The target is a CUB domain of mouse low-density lipoprotein receptor-related protein 12.

Target sequence: CGQWLKYFYGTFNSPNYPDFYPPGSNCTWLIDTGDHRKVILRFTDFKLDGTGYGDYVKIYDGLEENPRKLLRVLTAFDSHAPLTVVSSSGQIRVHFCADKVNAARGFNATYQVD

The binder is an antibody Fv, starting from: VH: EVKLEESGGGLVQPGGSMKLSCAASGFIISHFNMDWVRQSPEKGLEWVAEILEQEFGFAIHYAESVKGRFTVSRDDSKSSVYLQMNSLRAEDTGIYYCSGLVSDYWGQGTLVTVSA VL: QVVLTQSPGIMSASPGEKVTITCSASSSVDSMYWFQQKPGTSPKLWIYSTSNLASGVPARFRGSGSGTSYSLTISRMEAEDAATYYCQQISDDTITFGGGTKLEIK

Modelled complex:
């Protein structure tokens, strides 16, 4: 699961959203707009399972999984307010990983260039 | 509830050794990079060491001021991070925090006092 | 290694006043992070990657800058904003903090 997203705006969600995501999900979304403007990523709904503590979303500035470009790590404890993350360029990497124990409804996200 | 809890601090003489522990509960640290940050009135916050998660090969980096004297390690099966401090100096005195930095998890800190 | 110099070291502001805290880097960095700390508590991530507000941070806060010059701005000072603010940079193999700016309410 996951996508390459190349338009200057778009929407994506966890598998099965708004139903529960599959346990063991491992999904990557690569936002590469071809534009130098910053990408505004907004999670409009966000709910991860806290049981077992193995579910997360990691957000990187750019397309590489680079530890020096990590913008945010989201877990079950981040599941409430609208969440907005702004890149430094037209590129963002979003990685969703779920453990094999329990699930929740996941997330819905939108993005646009600034 | 996510908690990081540092322990092992105390009073130690210059040249001595001490091992700090950081125990995590409420999350699995194997997916997180982990850091030690210390604080003193004179210097404020000072980064000490990091150990990256397994996906990044457990890469380790140290502040120049502690290279060769301090060793960071992690045991993900015990949800724990450690800082072995050797050849301690007065300037190592401070509150030592275990932190995920970008993930914004911080412990309460443990006090290390290096004094004759 | 990159040295971060914060200015001012200490400042006071009246309620409603605009506040600007600056952080200068000894060489160009890609982004800047800011932490807030109140006495007796652990630091909190306040602004990440230059301009992103951390969870729960009021909209009156703004981060900006590039290269060697970065700033944290409060559009209208409130009493709860009194704290010490630290800037932080992350490079390939080092992390450094600024010396801090203590912000007091008048």
């Amino acid at each position: 699961c996951g996508q390459w997203l190349k338009y200057f705006y778009g929407t994506f969600n966890s598998p099965n959203y708004p139903d529960f995501y599959p346990p063991g999900s491992n999904c990557t979304w690569l936002i590469d707009t071809g534009d130098h403007r910053k990408v505004i990523l907004r999670f409009t709904d966000f709910k991860l399972d806290g049981t077992g503590y193995g579910d997360y979303v990691k957000i990187y500035d750019g397309l590489e999984e680079n530890p020096r470009k990590l913008l945010r790590v989201l877990t079950a404890f981040d599941s409430h307010a609208p969440l907005t993350v702004v890149s430094s360029s037209g590129q963002i990497r979003v990685h969703f990983c779920a453990d094999k124990v329990n699930a929740a409804r996941g997330f819905n996200a939108t993005y646009q260039v600034d | 509830e996510v908690k990081l809890e540092e322990s092992g601090g105390g009073l130690v003489q210059p040249g001595g050794s001490m091992k700090l522990s950081c125990a995590a509960s409420g999350f699995i640290i194997s997916h997180f990079n982990m850091d030690w940050v210390r604080q003193s009135p004179e210097k404020g916050l000072e980064w000490v060491a990091e150990i990256l998660e397994q996906e990044f090969g457990f890469a380790i980096h140290y502040a120049e001021s502690v290279k060769g004297r301090f060793t960071v390690s992690r045991d993900d099966s015990k949800s724990s991070v450690y800082l072995q401090m050797n050849s301690l100096r007065a300037e190592d005195t401070g509150i030592y925090y275990c932190s995920g930095l970008v993930s914004d998890y911080w412990g309460q800190g443990t006090l290390v006092t290096v004094s004759a | 290694q990159v040295v971060l110099t914060q200015s001012p070291g200490i400042m006071s502001a009246s309620p409603g006043e605009k506040v600007t805290i600056t952080c200068s880097a000894s060489s160009s960095v890609d982004s800047m992070y800011w932490f807030q700390q109140k006495p007796g508590t652990s630091p909190k991530l306040w602004i990440y990657s230059t301009s992103n507000l951390a969870s729960g941070v009021p909209a009156r806060f703004r981060g900006s800058g590039s290269g060697t010059s970065y700033s944290l701005t409060i559009s209208r000072m409130e009493a709860e904003d009194a704290a010490t603010y630290y800037c932080q940079q992350i490079s390939d193999d080092t992390i450094t903090f600024g010396g801090g700016t203590k912000l007091e309410i008048k």

The site spans strands carrying Tyr56, Lys58, Tyr60, Arg72 and Val73, and a loop running through Glu65, Pro67, Arg68, Lys69 and Leu70. Antibody residues are marked HC (heavy chain) or LC (light chain) and numbered sequentially along each chain; unmarked residues are the target's. All structures and binding outcomes here are computed, not measured. Each variant is built on and compared with the baseline, the best design so far.

## Variant 1

Are HC leucine 52 to isoleucine and LC serine 55 to alanine deleterious to binding?

Result: No, the pair is predicted to be neutral, and the baseline stays. HC Ile52 rests against Pro67 as leucine does. LC Ala55 loses serine's hydrogen bond to Arg72, but LC Tyr48 gains one, which may compensate.

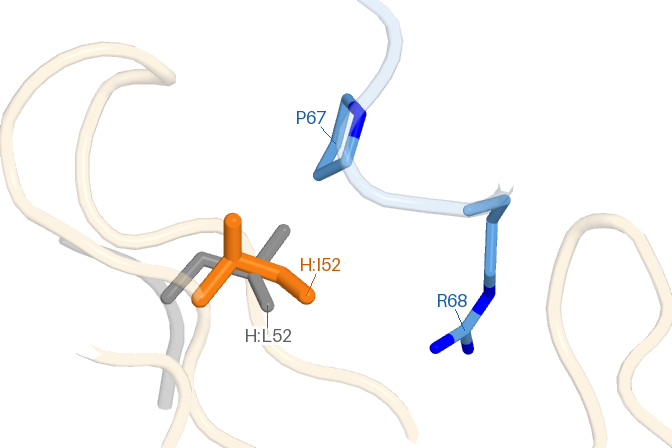
HC leucine 52 to isoleucine, with the old side chain gray, the new one orange, and target Pro67 and Arg68 blue. The close-ups each come from a single predicted structure, whose polar contacts are dashed; some don't hold up in repeat predictions, and the text doesn't count them.

## Variant 2

For HC phenylalanine 56 to arginine, in which direction does binding change, if any?

Result: Steeply downward in the prediction, so the mutation is dropped. The phenylalanine, in CDR-H2, lies against Glu65 and Pro67; with arginine, the complex cannot be modelled reliably. A flexible, charged chain seems a poor substitute for the ring, even beside an acid.

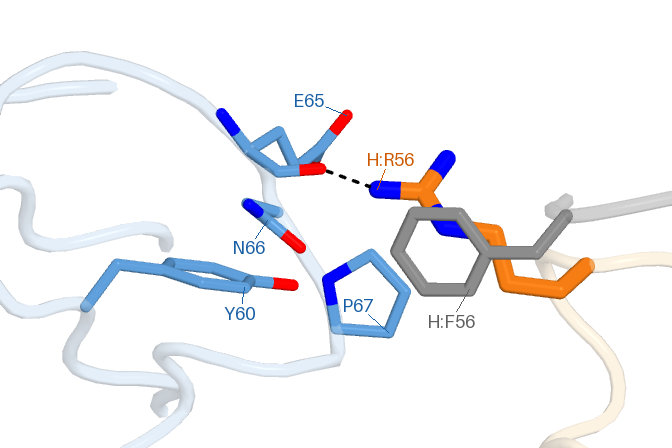
HC phenylalanine 56 to arginine, with target Tyr60, Glu65, Asn66 and Pro67.

## Variant 3

Do HC isoleucine 28 to proline and HC phenylalanine 56 to isoleucine improve recognition?

Result: No, predicted recognition worsens greatly, and neither is kept. HC Pro28 still meets Tyr53, while HC Ile56 keeps Pro67 but loses Glu65. Hydrogen bonds shift elsewhere, and the one from the HC His31 backbone to Lys58 disappears. Losing the ring or constraining CDR-H1 with proline could be responsible.

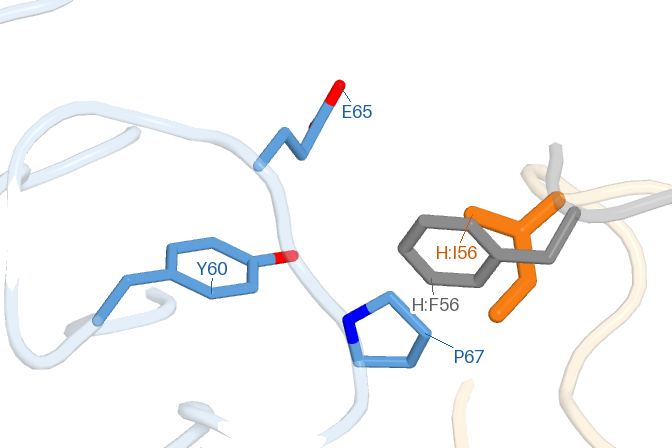
HC phenylalanine 56 to isoleucine, with target Tyr60, Glu65 and Pro67.

## Variant 4

Judge HC glycine 57 to aspartate: does binding drop?

Result: No, modelled binding climbs, and this becomes the baseline. Neither residue makes lasting contact with the target. Elsewhere, HC Glu55 settles against Glu65 and LC Tyr48 hydrogen-bonds to Arg72, so the benefit may be indirect, perhaps through the shape of CDR-H2.

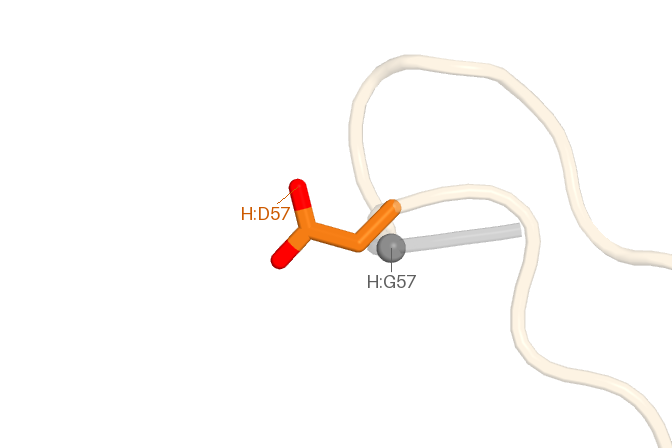
HC glycine 57 to aspartate, with no target residue close enough to draw.

## Variant 5

What do HC glycine 26 to glutamate and HC phenylalanine 56 to glycine mean for target engagement?

Result: Weaker engagement is expected, and the baseline stands. HC Glu26 gains packing against Tyr53 and Phe77, but HC Gly56 gives up Tyr60 and Glu65 and only grazes Pro67. HC Val102 also loses Leu70. The losses plausibly outweigh the gains.

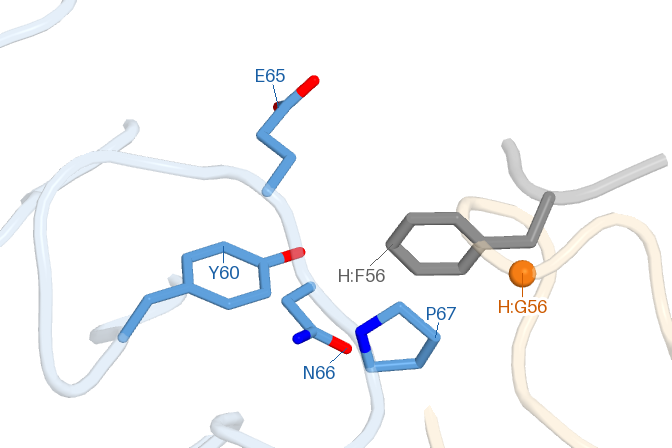
HC phenylalanine 56 to glycine, with target Tyr60, Glu65, Asn66 and Pro67.

## Variant 6

Which way does affinity move with HC glutamate 55 to aspartate and LC aspartate 30 to leucine?

Result: Predicted affinity falls sharply, and the variant is discarded. HC Asp55 gains a salt bridge to Lys58, but uncharged LC Leu30, in CDR-L1, loses the one to Lys69. That loss is a likely cause, though it is not tested alone.

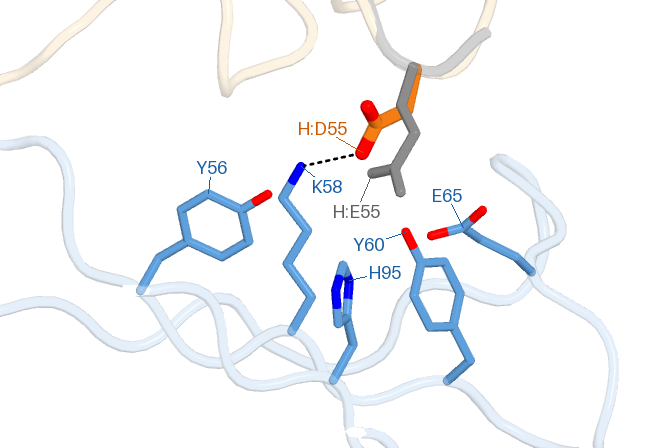
HC glutamate 55 to aspartate, with target Tyr56, Lys58, Tyr60 and Glu65.

## Variant 7

Are HC glutamate 50 to aspartate and LC isoleucine 90 to tryptophan deleterious to binding?

Result: Yes, the pair is predicted to be deleterious and is dropped. The shorter HC Asp50 loses the salt bridge to Arg68. LC Trp90 still packs against that arginine, but the LC Ser91 backbone no longer hydrogen-bonds to it. Packing apparently cannot make up for these polar partners.

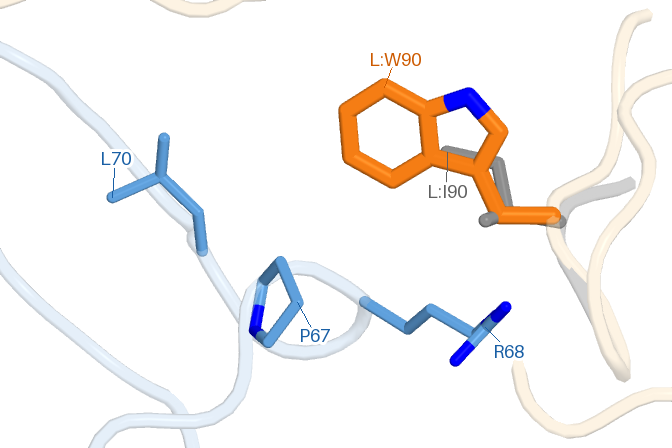
LC isoleucine 90 to tryptophan, with target Pro67, Arg68 and Leu70.

## Variant 8

For HC glutamate 55 to aspartate with LC isoleucine 90 to lysine, in which direction does binding change, if any?

Result: Upward: computed binding improves, and both mutations join the baseline. HC Asp55 remains near the like-charged Glu65 but stops pressing against it, while LC Lys90 only brushes Arg68. HC Phe32 gains Tyr56 and Lys58, and HC Phe56 loses Tyr60. Eased repulsion or the new packing may help, but neither mutation can be credited alone.

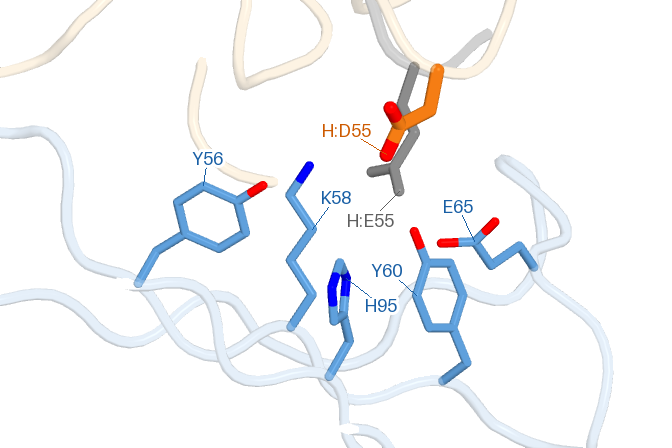
HC glutamate 55 to aspartate, with target Tyr56, Lys58, Tyr60 and Glu65.

## Variant 9

Do HC tyrosine 105 to methionine and LC lysine 90 to tryptophan improve recognition?

Result: No, modelled recognition is far worse, and neither is kept. HC position 105 has no stable target contact either way. LC Trp90 adds packing against Pro67 and Arg68, yet HC Phe32 loses Tyr56 and Lys58. The bulky ring may displace the interface, although both tryptophan variants carry a second mutation.

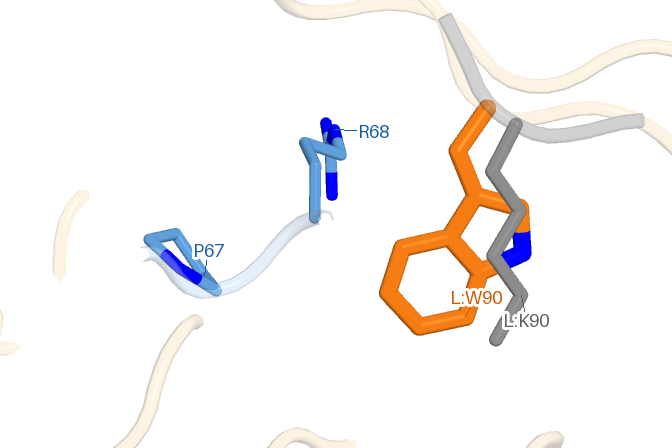
LC lysine 90 to tryptophan, with target Pro67 and Arg68.

## Variant 10

Judge HC glutamate 53 to aspartate with HC valine 102 to alanine: does binding drop?

Result: No, it is predicted to climb, and both enter the baseline. HC Asp53 keeps the salt bridge to Lys58, and HC Asp55 now joins it. In CDR-H3, HC Ala102 retains Leu70 but releases Val73. The shorter side chains may together let both acids reach the lysine.

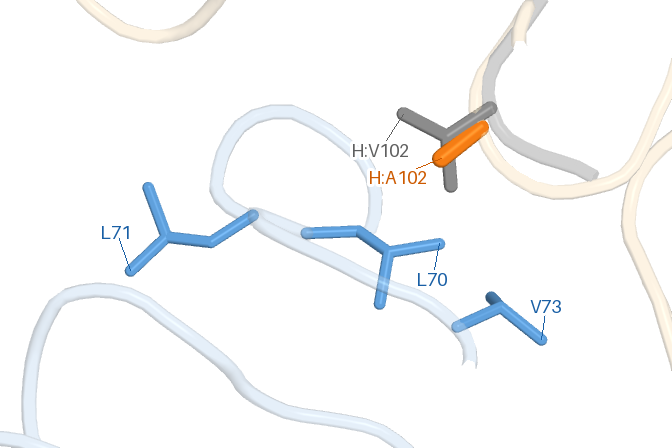
HC valine 102 to alanine, with target Leu70, Leu71 and Val73.

## Variant 11

What follows for engagement from HC phenylalanine 56 to tyrosine and LC asparagine 52 to tryptophan?

Result: Engagement is expected to weaken, so the baseline stays. HC Tyr56 adds hydrogen bonds to Tyr60 and the Glu65 backbone. However, LC Trp52 loses asparagine's bond to the Val86 backbone, and LC Tyr48 leaves Leu71 and Arg72. The light-chain disruption may cost more than the hydroxyl brings.

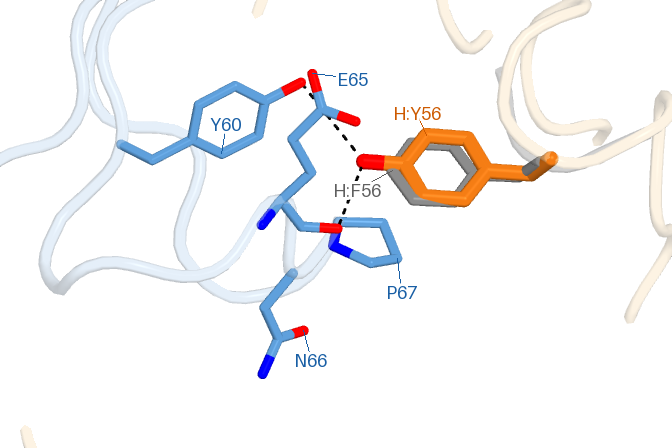
HC phenylalanine 56 to tyrosine, with target Tyr60, Glu65, Asn66 and Pro67.

## Variant 12

Which way does affinity move with HC leucine 101 to phenylalanine and LC serine 91 to tryptophan?

Result: Downward in the prediction, and both are dropped. HC Phe101 keeps Val73 and adds Thr75, but LC Trp91 loses the backbone hydrogen bond to Arg68 and only skims Lys69. Its bulk may shift the CDR-L3 backbone.

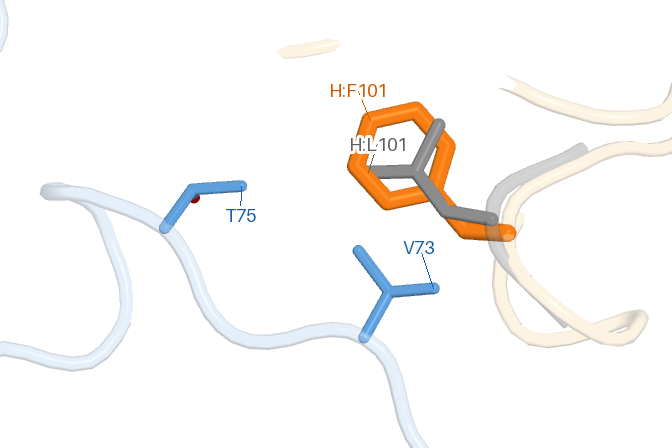
HC leucine 101 to phenylalanine, with target Val73 and Thr75.

## Variant 13

Are HC aspartate 55 to glutamate and LC serine 91 to glycine deleterious to binding?

Result: No, the computed effect is neutral, and the baseline is unchanged. LC Gly91 preserves the backbone bond to Arg68, which needs no side chain. HC Glu55 loses its bridge to Lys58, suggesting that this second bridge is dispensable here.

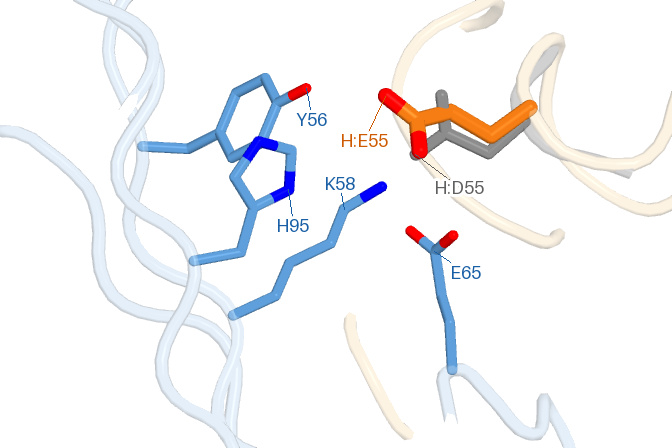
HC aspartate 55 to glutamate, with target Tyr56, Lys58, Glu65 and His95.

## Variant 14

For HC aspartate 53 to tyrosine with HC alanine 102 to methionine, in which direction does binding change, if any?

Result: Downward: predicted binding deteriorates greatly, and the variant is discarded. HC Tyr53 hydrogen-bonds to Tyr60 and Glu65 and lies against Lys58, but both salt bridges to that lysine vanish. HC Met102 reaches Val73 while HC Leu101 loses it. Lost charge pairing and crowding are both plausible causes.

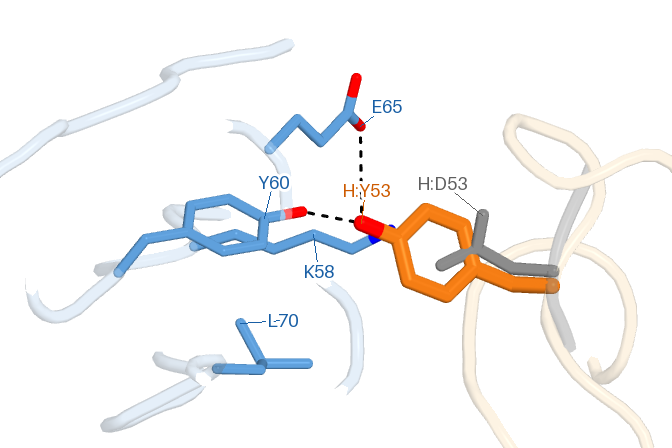
HC aspartate 53 to tyrosine, with target Lys58, Tyr60, Glu65 and Leu70.

## Variant 15

Do HC histidine 31 to phenylalanine and HC phenylalanine 56 to histidine improve recognition?

Result: No, modelled recognition is about the same, so the baseline stands. HC Phe31 keeps Gly54, Tyr56 and the backbone bond to Lys58. HC His56 keeps Glu65 and Pro67, adding a hydrogen bond to the Glu65 backbone. One flat ring seems to stand in for another.

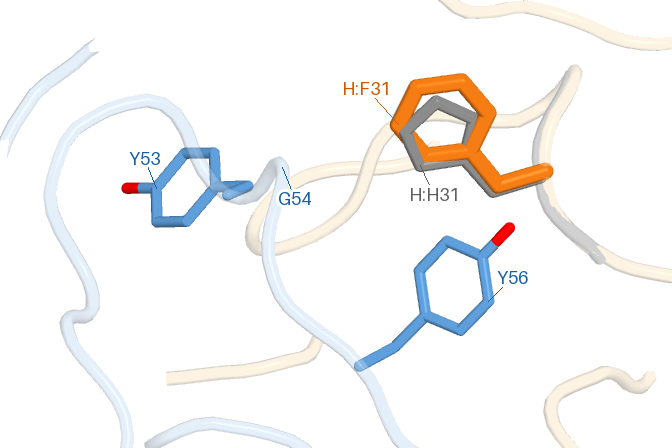
HC histidine 31 to phenylalanine, with target Tyr53, Gly54 and Tyr56.

## Variant 16

Judge HC phenylalanine 27 to isoleucine with HC phenylalanine 32 to tyrosine: does binding drop?

Result: Yes, predicted binding drops, and neither is kept. HC Ile27 loses a glancing contact with Tyr53, and HC Tyr32 holds Val73 but loses Tyr56 and Lys58. HC Val2 and HC Leu101 also lose their packing. Either mutation could be reshaping CDR-H1.

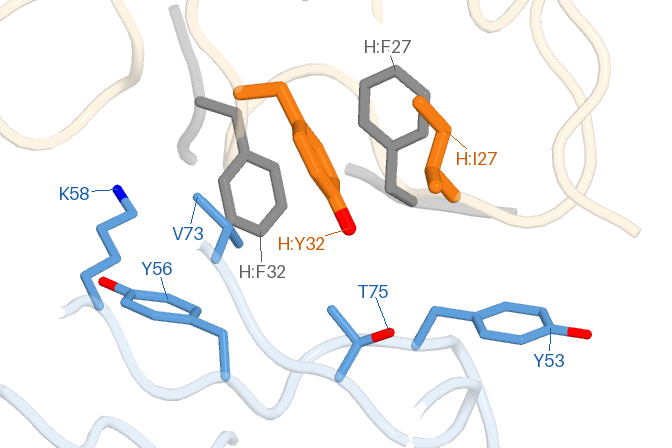
HC phenylalanine 32 to tyrosine and HC phenylalanine 27 to isoleucine, with target Tyr53, Tyr56, Lys58 and Val73.

## The final design

The best design is variant 10, predicted to bind far better than the start. It carries HC glutamate 53 to aspartate, HC glutamate 55 to aspartate, HC glycine 57 to aspartate, HC valine 102 to alanine and LC isoleucine 90 to lysine.

Final sequence: VH: EVKLEESGGGLVQPGGSMKLSCAASGFIISHFNMDWVRQSPEKGLEWVAEILDQDFDFAIHYAESVKGRFTVSRDDSKSSVYLQMNSLRAEDTGIYYCSGLASDYWGQGTLVTVSA VL: QVVLTQSPGIMSASPGEKVTITCSASSSVDSMYWFQQKPGTSPKLWIYSTSNLASGVPARFRGSGSGTSYSLTISRMEAEDAATYYCQQKSDDTITFGGGTKLEIK

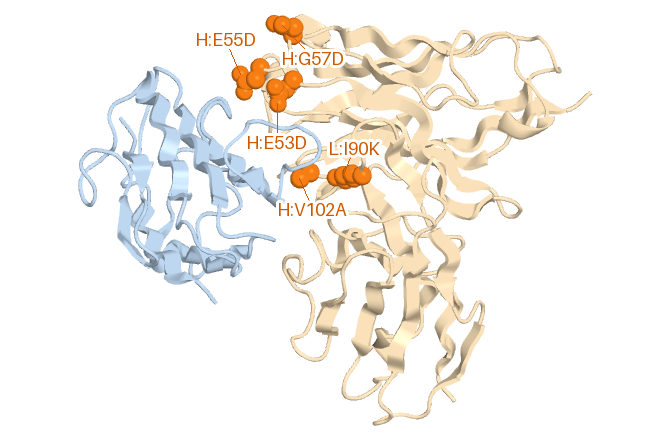
The final complex, with the target pale blue, the binder pale orange and side chains that differ from the start as orange spheres.

The predictions favor acids facing the target's basic residues: HC Asp53 at Lys58, supported by HC Asp55, HC Glu50 at Arg68, and LC Asp30 at Lys69. They also favor HC Asp57, the only gain traced to a single mutation, although it makes no lasting contact.

For packing, they favor phenylalanine or perhaps histidine at HC 56 against Glu65 and Pro67, HC Phe32 against Tyr56, Lys58 and Val73, and the aliphatic HC Leu101 and HC Ala102 at Val73 and Leu70. LC Tyr48, LC Asn52 and the LC Ser91 backbone supply hydrogen bonds to Arg72, the Val86 backbone and Arg68, respectively.

They disfavor removing the ring at HC 56, breaking the salt bridges from HC 50, HC 53 or LC 30, and placing tryptophan at LC 52, 90 or 91, though most of this evidence comes from paired mutations. Larger side chains often add contacts here without improving predicted binding, so check what each one displaces.